Tuning a minibinder against a PIN domain-containing protein

A tyrosine in a surface loop marked one end of the binding site on the target, a PIN domain-containing protein from Sulfolobaceae. In the starting design, a 63-residue minibinder, side chains from two helices and the loop between them gathered around this residue. All structures and outcomes here were computed rather than measured, so the effects on binding are predictions that may be mistaken.

Target sequence: MRILIDTSFILPALGIDVGEQVVNLIREFYNHEVYFIELSLLEAMWVIKRLIKQGIEVDFSAVRTGLKSINKTYHLLRIPTRAYINAVNDKRHSDLIDLILYYTAKAYNLKLLSLDNKLKEIDRERIIIQNLDE

Starting binder sequence: MAKVRVLSKEERRAVRILVMIPRLAGEKGWKGKKHSAKETKEFLEELREEAEEIVEEEEEEEQ

Predicted structure:
Amino acid sequence: MRILIDTSFILPALGIDVGEQVVNLIREFYNHEVYFIELSLLEAMWVIKRLIKQGIEVDFSAVRTGLKSINKTYHLLRIPTRAYINAVNDKRHSDLIDLILYYTAKAYNLKLLSLDNKLKEIDRERIIIQNLDE
Amino acid sequence: MAKVRVLSKEERRAVRILVMIPRLAGEKGWKGKKHSAKETKEFLEELREEAEEIVEEEEEEEQ
């Protein structure tokens, strides 16, 4: 399957635990073509900055290694102009990066792997998946 | 808040290995073909062993 992943699937590679369900899905990636966008790396950096502000110690060697691994392993997609425009115009959801991911997946005919139930609720086109069955 | 924590050193190593496996599988031409459950189990174990060796080498270079 050709899948676009969100930031939740990037964070474990950087040393951040976001739940067992995410790790279990990553175990299935070997059988799929996995894509990501640059904004998800930026969002992951915001998560790390938030943890540091909270006084949580973050291993930057692990962050650096994780970023290199993501870039070697997964395919970076350029966000098309129409994905930006459609995301801005979609009033059903407030998180702009979520909507950019959604419309990028649509533009490339990919499924979006996301465990965000709020985003799933607005998906009328079966673009979002939450499991990796064949 | 309760959803996010920092992984232990051992957990980070396990995820590092796990994230490498899709790259190795792609290099070996695994994707897009049908495989038996037995073939898949044996293949993933071989990839896990290879990924462990690569991670070990990378960790030595990082020291």

That tyrosine, target Y30, was met by binder P22, W30, T40 and L44. The binder's first helix lay across the site, placing V15 on target P12, R16 on target T65, L18 on target I26 and R27, and R23 on target K72 and T73. At the other end, the binder's N-terminal loop ran beside a target loop, with backbone hydrogen bonds from binder R5 to target D17 and from binder L7 to target G15. Salt bridges joined binder R5 to target D17 and binder R12 to target D59.

Every swap was made in the binder. Each variant was built from and compared with the baseline, meaning the best design up to that point.

1. The swaps V15->L and L18->W were made together, and the variant scored below the starting design. Binder V15 had rested on target P12, and L18 on target I26 and R27; after the change, the binder could not be placed with confidence. Both new side chains were larger, so crowding on this face of the helix was a plausible cause, although neither swap could be blamed alone.

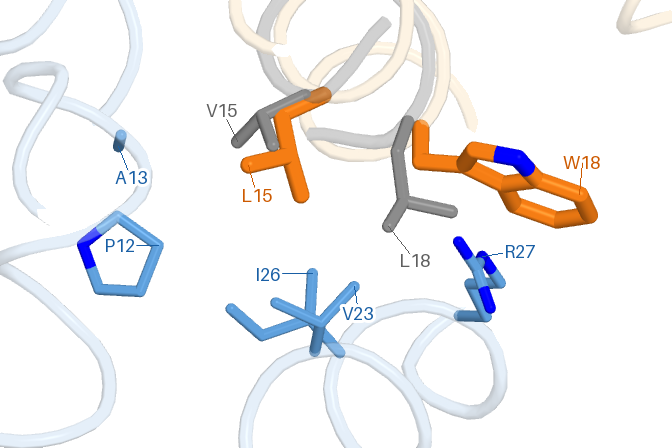
Binder swaps V15->L and L18->W near target P12, I26 and R27, with old side chains in gray, new ones in orange and target residues in blue. In every panel, a dashed line is a polar contact in that particular model; the text follows the consensus of the predictions, so the two can differ.

2. R23->K was predicted to impair binding. The arginine had lain against target K72 and T73, despite sharing a positive charge with K72, and the lysine variant gave no reliable model of the complex. Since lysine kept the charge, the loss may have come from giving up arginine's longer reach or its flat guanidinium group.

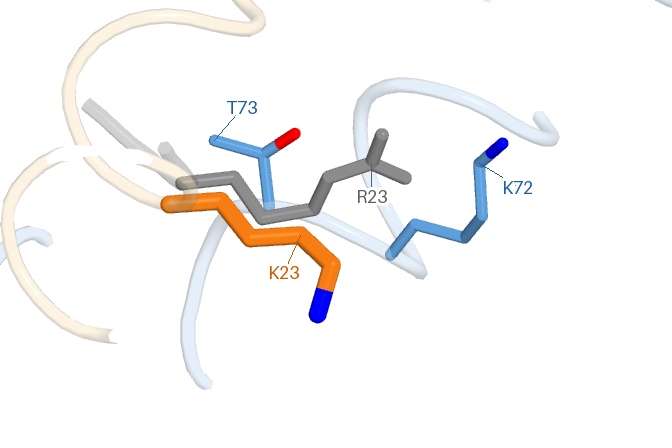
Binder swap R23->K beside target K72 and T73.

3. The pair K3->P and K31->I scored about level with the baseline and was not kept. Binder position 3 only grazed target D17 as either lysine or proline. Binder K31 had touched target H32 and hydrogen-bonded to its backbone, whereas isoleucine leaned on target N31. The hydrogen bond therefore seemed either dispensable or offset by the other changes.

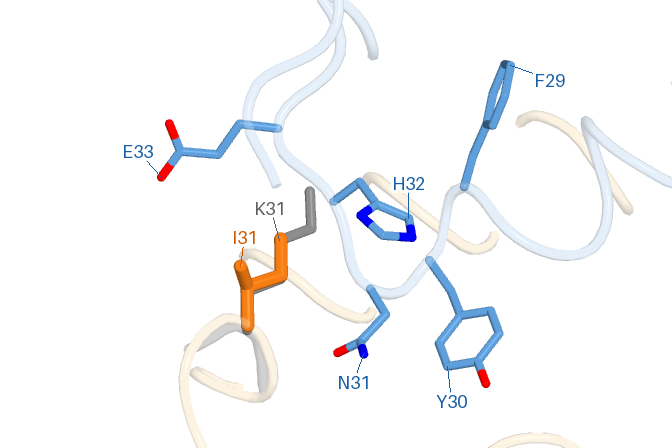
Binder swap K31->I near target Y30, N31 and H32.

4. P22->I left predicted binding about the same, and the starting design remained the baseline. Like the proline, isoleucine sat against target F29, Y30 and T73. Elsewhere, binder R12 reached target A62, V19 reached target T73 and K31 reached target N31, while binder T40 and L44 drew away from target Y30. These gains and losses may have cancelled.

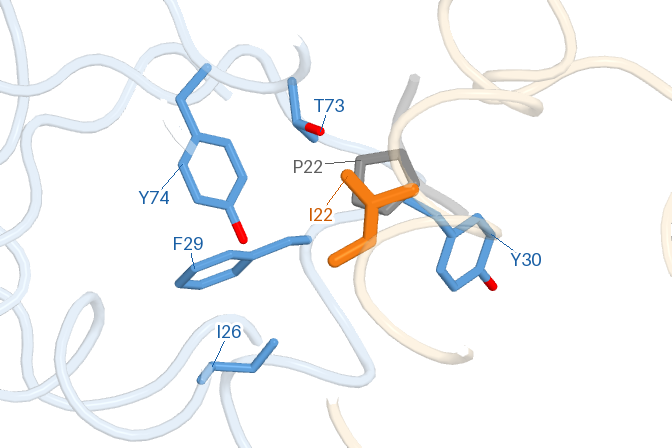
Binder swap P22->I among target F29, Y30 and T73.

5. L7->F was superior by the score, and this variant became the baseline. Leucine had covered target G15, I16 and D17. Phenylalanine preserved those contacts and the backbone hydrogen bond to target G15, and it extended to target P12; binder V19 also settled on target A13. Glycine leaves its backbone open to close approach and proline offers a nonpolar ring, so the flat phenyl group probably covered this patch more fully.

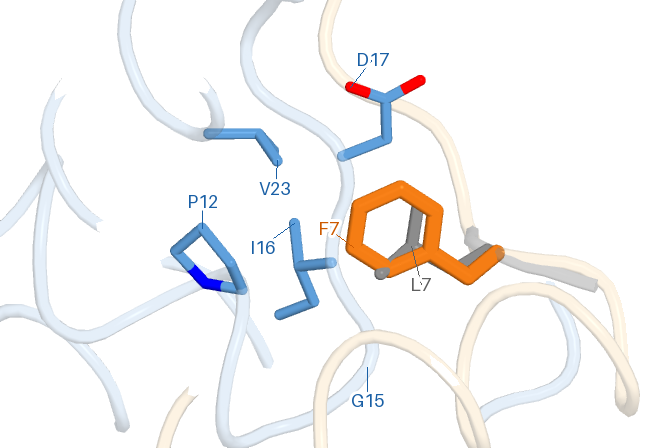
Binder swap L7->F against target P12, G15, I16 and D17.

6. With V6->H, the design scored below the new baseline. Valine had only brushed target G15, I56 and E57, while histidine formed a hydrogen bond to the backbone of target D59. The contacts did not explain the decline. A polar group must shed water to bond across an interface, however, and this bond may not have repaid that cost.

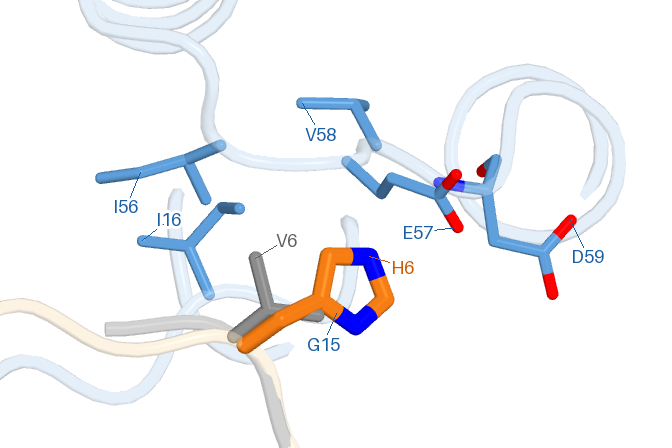
Binder swap V6->H near target I56, E57 and D59.

7. R12->M made no appreciable difference to the score, so arginine stayed. It had contacted target G15 and A62 and formed a salt bridge with target D59. Methionine gave up the bridge and lay on target A13 and G15, while target T65 lost its contact with binder R16 and gained a hydrogen bond from binder E62. The salt bridge appeared replaceable, as charge pairs exposed to water often are.

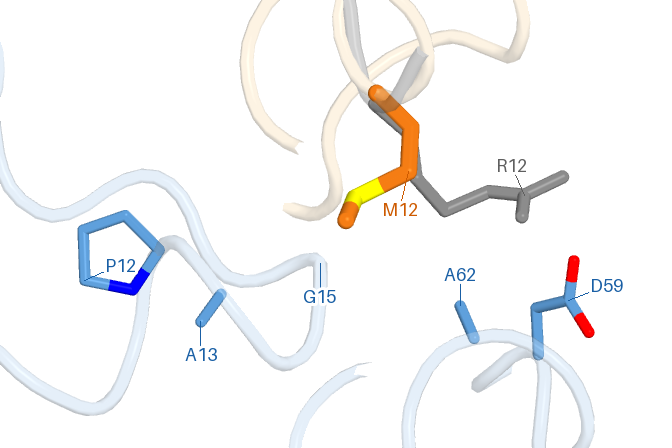
Binder swap R12->M with target A13, G15, D59 and A62.

8. F7->K scored far below the baseline. Phenylalanine had spanned target P12, G15, I16 and D17, and with lysine no dependable binding arrangement emerged. The nearby acidic target D17 evidently offered no rescue. The likely reason was that this spot called for nonpolar cover, and a charged side chain is costly to withdraw from water.

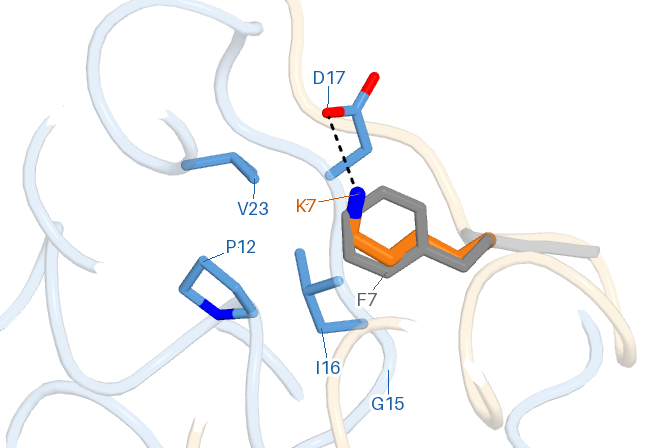
Binder swap F7->K beside target P12, G15, I16 and D17.

9. A2->L combined with K3->N was neutral by the score, and neither swap was carried forward. Binder position 2 had no lasting contact with the target before or after. Binder K3 had skimmed target D17, and asparagine skimmed target D17 and V18; farther away, binder R23 came close to the like charge of target K72. The swapped side chains were probably too loosely engaged to matter.

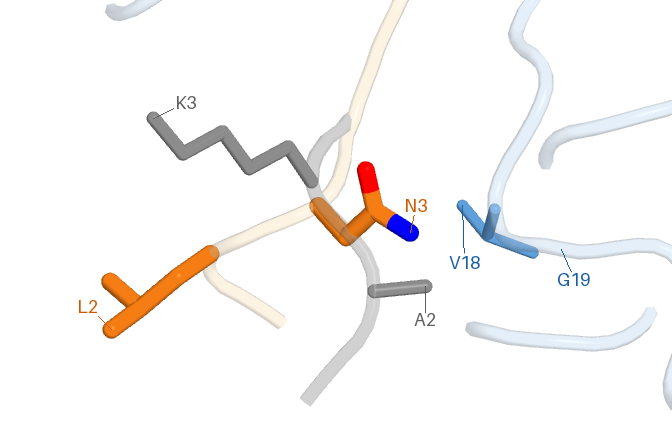
Binder swaps A2->L and K3->N near target V18 and G19.

10. F7->M roughly matched the baseline, which kept its phenylalanine. Methionine reproduced the contacts with target P12, G15, I16 and D17, along with the backbone hydrogen bond to target G15. This suggested that an aromatic ring was not essential. What methionine and phenylalanine shared, and the original leucine had lacked, was nonpolar contact with target P12.

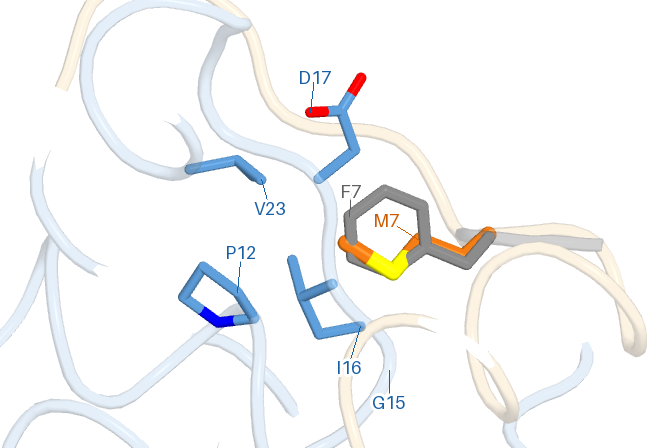
Binder swap F7->M against target P12, G15, I16 and D17.

11. The variant carrying V4->M and L18->N was inferior by the score. Binder position 4 shifted from target L51 to target I16, V18 and V47. At binder position 18, leucine's packing on target I26 and R27 dwindled to glancing contact. Binder R12, R16 and P22 also lost their respective contacts with target G15, T65 and T73. Putting a short, polar residue opposite an isoleucine was a plausible cause, but the effects of the two swaps could not be separated.

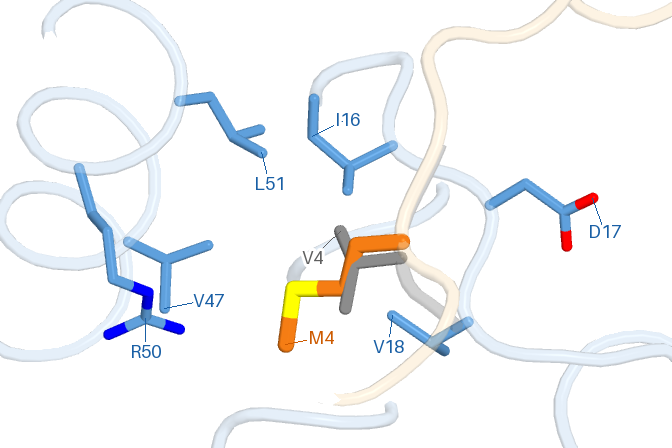
Binder swap V4->M among target I16, V18, V47 and L51.

12. R16->L was predicted to impair binding. Arginine had rested on target T65, and with leucine the binder's position became uncertain, leaving no new contacts to interpret. The shorter, branched side chain may have failed to reach the threonine, or it may have suited that partly polar surface less well.

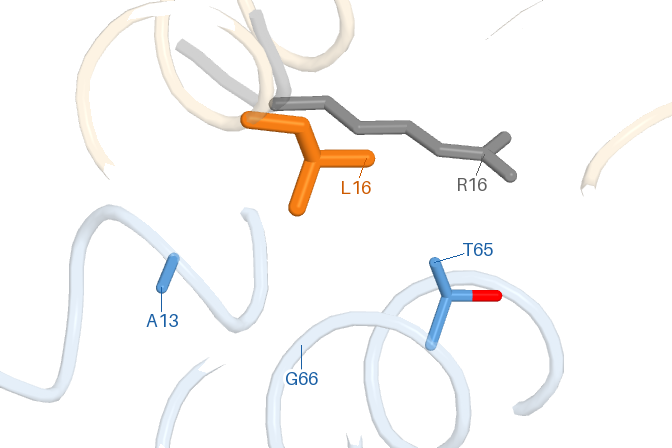
Binder swap R16->L near target A13, T65 and G66.

13. L18->F, made alone, scored below the baseline. The ring retained leucine's contacts with target I26 and R27 and added target V23, but binder W30 lost its hold on target Y30. Extra bulk here may have shifted the binder at the expense of packing elsewhere. That reading fitted the earlier tryptophan and asparagine variants, which pointed toward a medium-sized nonpolar residue, although each had included a second swap.

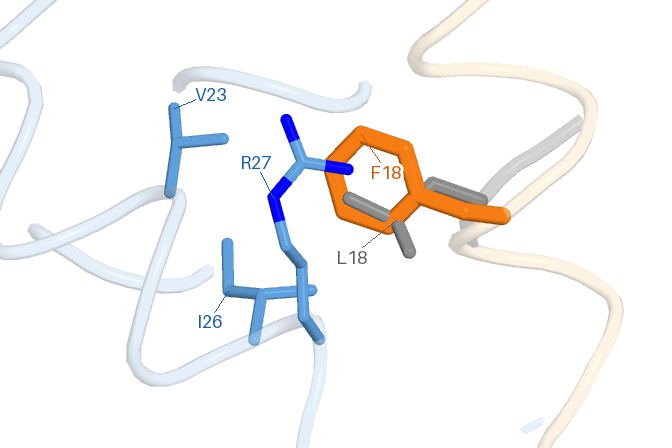
Binder swap L18->F against target V23, I26 and R27.

14. The score hardly moved with A25->M, and the swap was dropped. Alanine had scarcely reached target Y30, whereas methionine packed against it. At the same time, binder W30 and T40 lost contact with that tyrosine, and binder K31 stopped packing on target H32. Methionine thus seemed to replace existing partners of the tyrosine without a net gain.

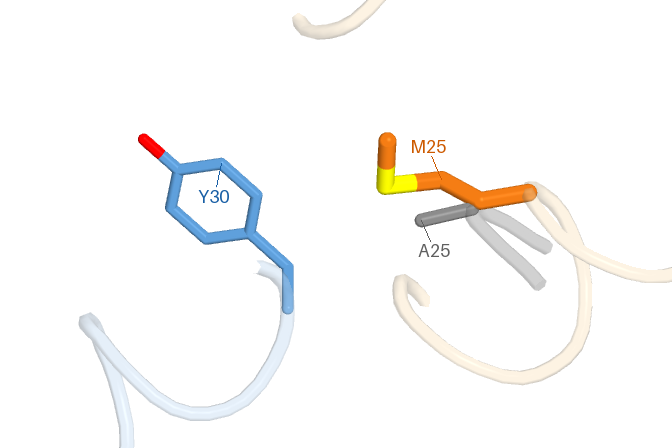
Binder swap A25->M beside target Y30.

15. F7->W was predicted to impair binding severely. Phenylalanine had fitted over target P12, G15, I16 and D17, but the tryptophan variant yielded no trustworthy placement. Because a hydrogen bond tied the backbone of this position to target G15, the larger double ring may have had little room to adjust. Together with the other swaps here, this implied a limit on size as well as a need for nonpolar character.

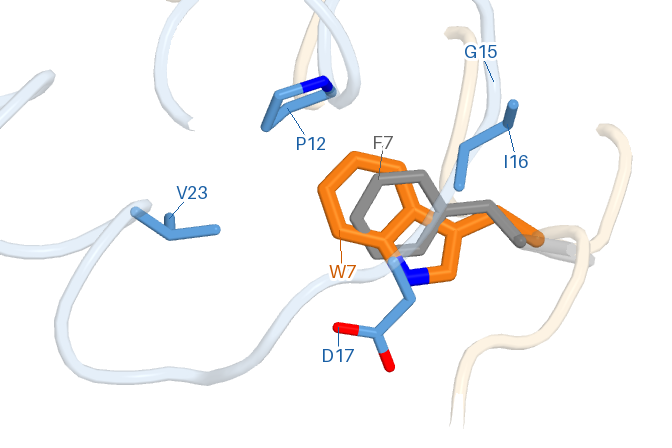
Binder swap F7->W near target P12, G15, I16 and D17.

16. P22->I, now made in the design containing F7, scored far above the baseline and replaced it. Isoleucine again kept proline's contacts with target F29, Y30 and T73. Binder V19 moved from target A13 to target T73, binder A25 closed onto target Y30, and binder R23 approached target K72. Proline lacks the backbone NH that a helix uses for hydrogen bonding, so replacing it may have let the helix seat better. Yet the same swap had been neutral in variant 4, where binder T40 and L44 left target Y30, losses that did not recur here. The two backgrounds differed only at binder position 7, so the benefit appeared to depend on that earlier swap.

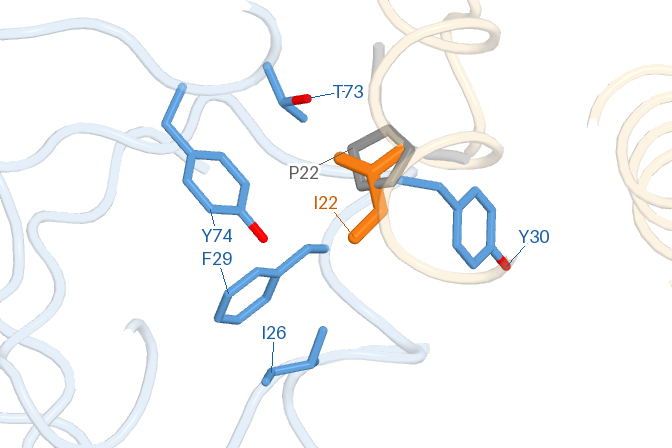
Binder swap P22->I with target I26, F29, Y30, T73 and Y74.

17. Together, V4->P and R12->K were predicted to improve binding, and both entered the baseline. Valine had contacted target V18 and L51; proline kept these and added target V47, while binder A2 came to rest on target V18. Lysine preserved arginine's contact with target G15 and its salt bridge to target D59. Proline may have stiffened the loop against this nonpolar patch, but neither swap was tested alone, so the gain belonged to the pair.

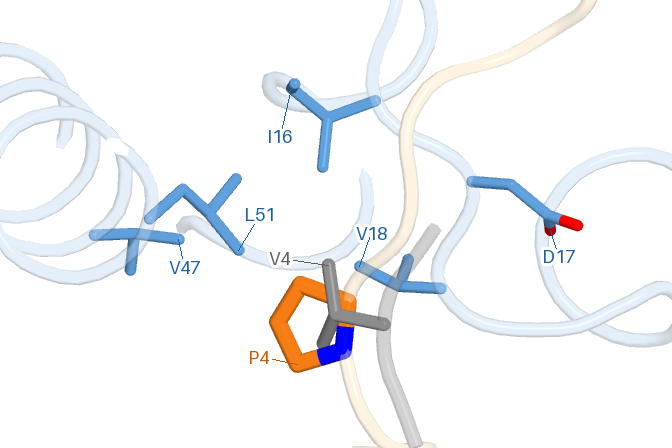
Binder swap V4->P among target V18, V47 and L51.

18. V6->I scored on a par with the baseline and was not adopted. Valine had made only faint contact with target G15, I16, I56 and E57. Isoleucine packed against target I56, but binder A2 slipped off target V18, so one small contact may simply have been traded for another.

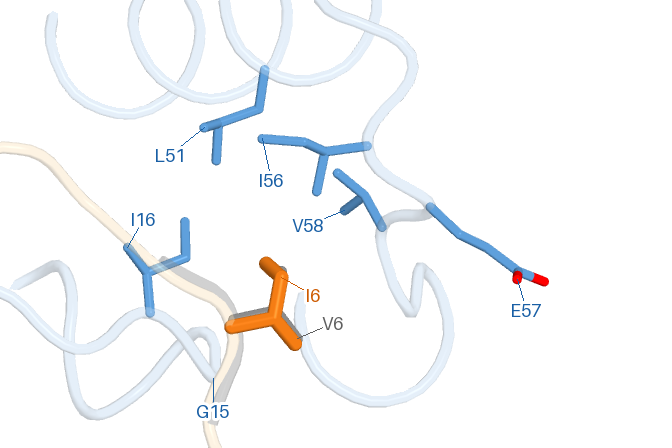
Binder swap V6->I near target G15, I16, I56 and E57.

The best design overall was variant 17, which carried V4->P, L7->F, R12->K and P22->I. It scored far above the starting design, and its interface was predicted with confidence.

Final binder sequence: MAKPRVFSKEEKRAVRILVMIIRLAGEKGWKGKKHSAKETKEFLEELREEAEEIVEEEEEEEQ

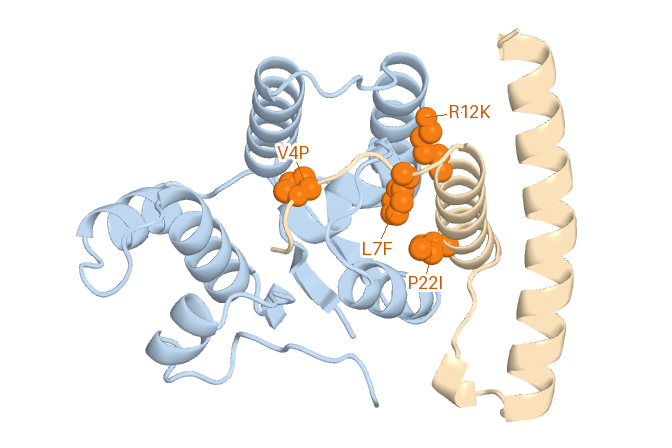
The whole final complex, with the target in pale blue, the binder in pale orange and the side chains that differ from the start as orange spheres.

For this target, the predictions favored well-fitted nonpolar side chains at both ends of the site. At one end, binder R5 and F7 paired their backbones with target D17 and G15, and position 7 did best with phenylalanine or methionine, which reached target P12. At the other, binder I22 lay on target F29, Y30 and T73, an advantage seen only once F7 was present. Binder P4, on target V18, V47 and L51, was favored jointly with K12, although a salt bridge from position 12 did not appear essential. Along the first helix, the preferred binder residues remained a medium-sized leucine at 18, facing target I26 and R27, and long arginines at 16 and 23, facing target T65 and the target K72 and T73 pair respectively.

The predictions weighed most heavily against a charged lysine or a bulky tryptophan at binder position 7. They also disfavored histidine at 6, leucine at 16, phenylalanine at 18 and lysine at 23, while larger nonpolar residues at 6 and 25 brought no benefit. Overall, they favored side chains that filled their own patch of the target without displacing the binder's other contacts, especially those around target Y30.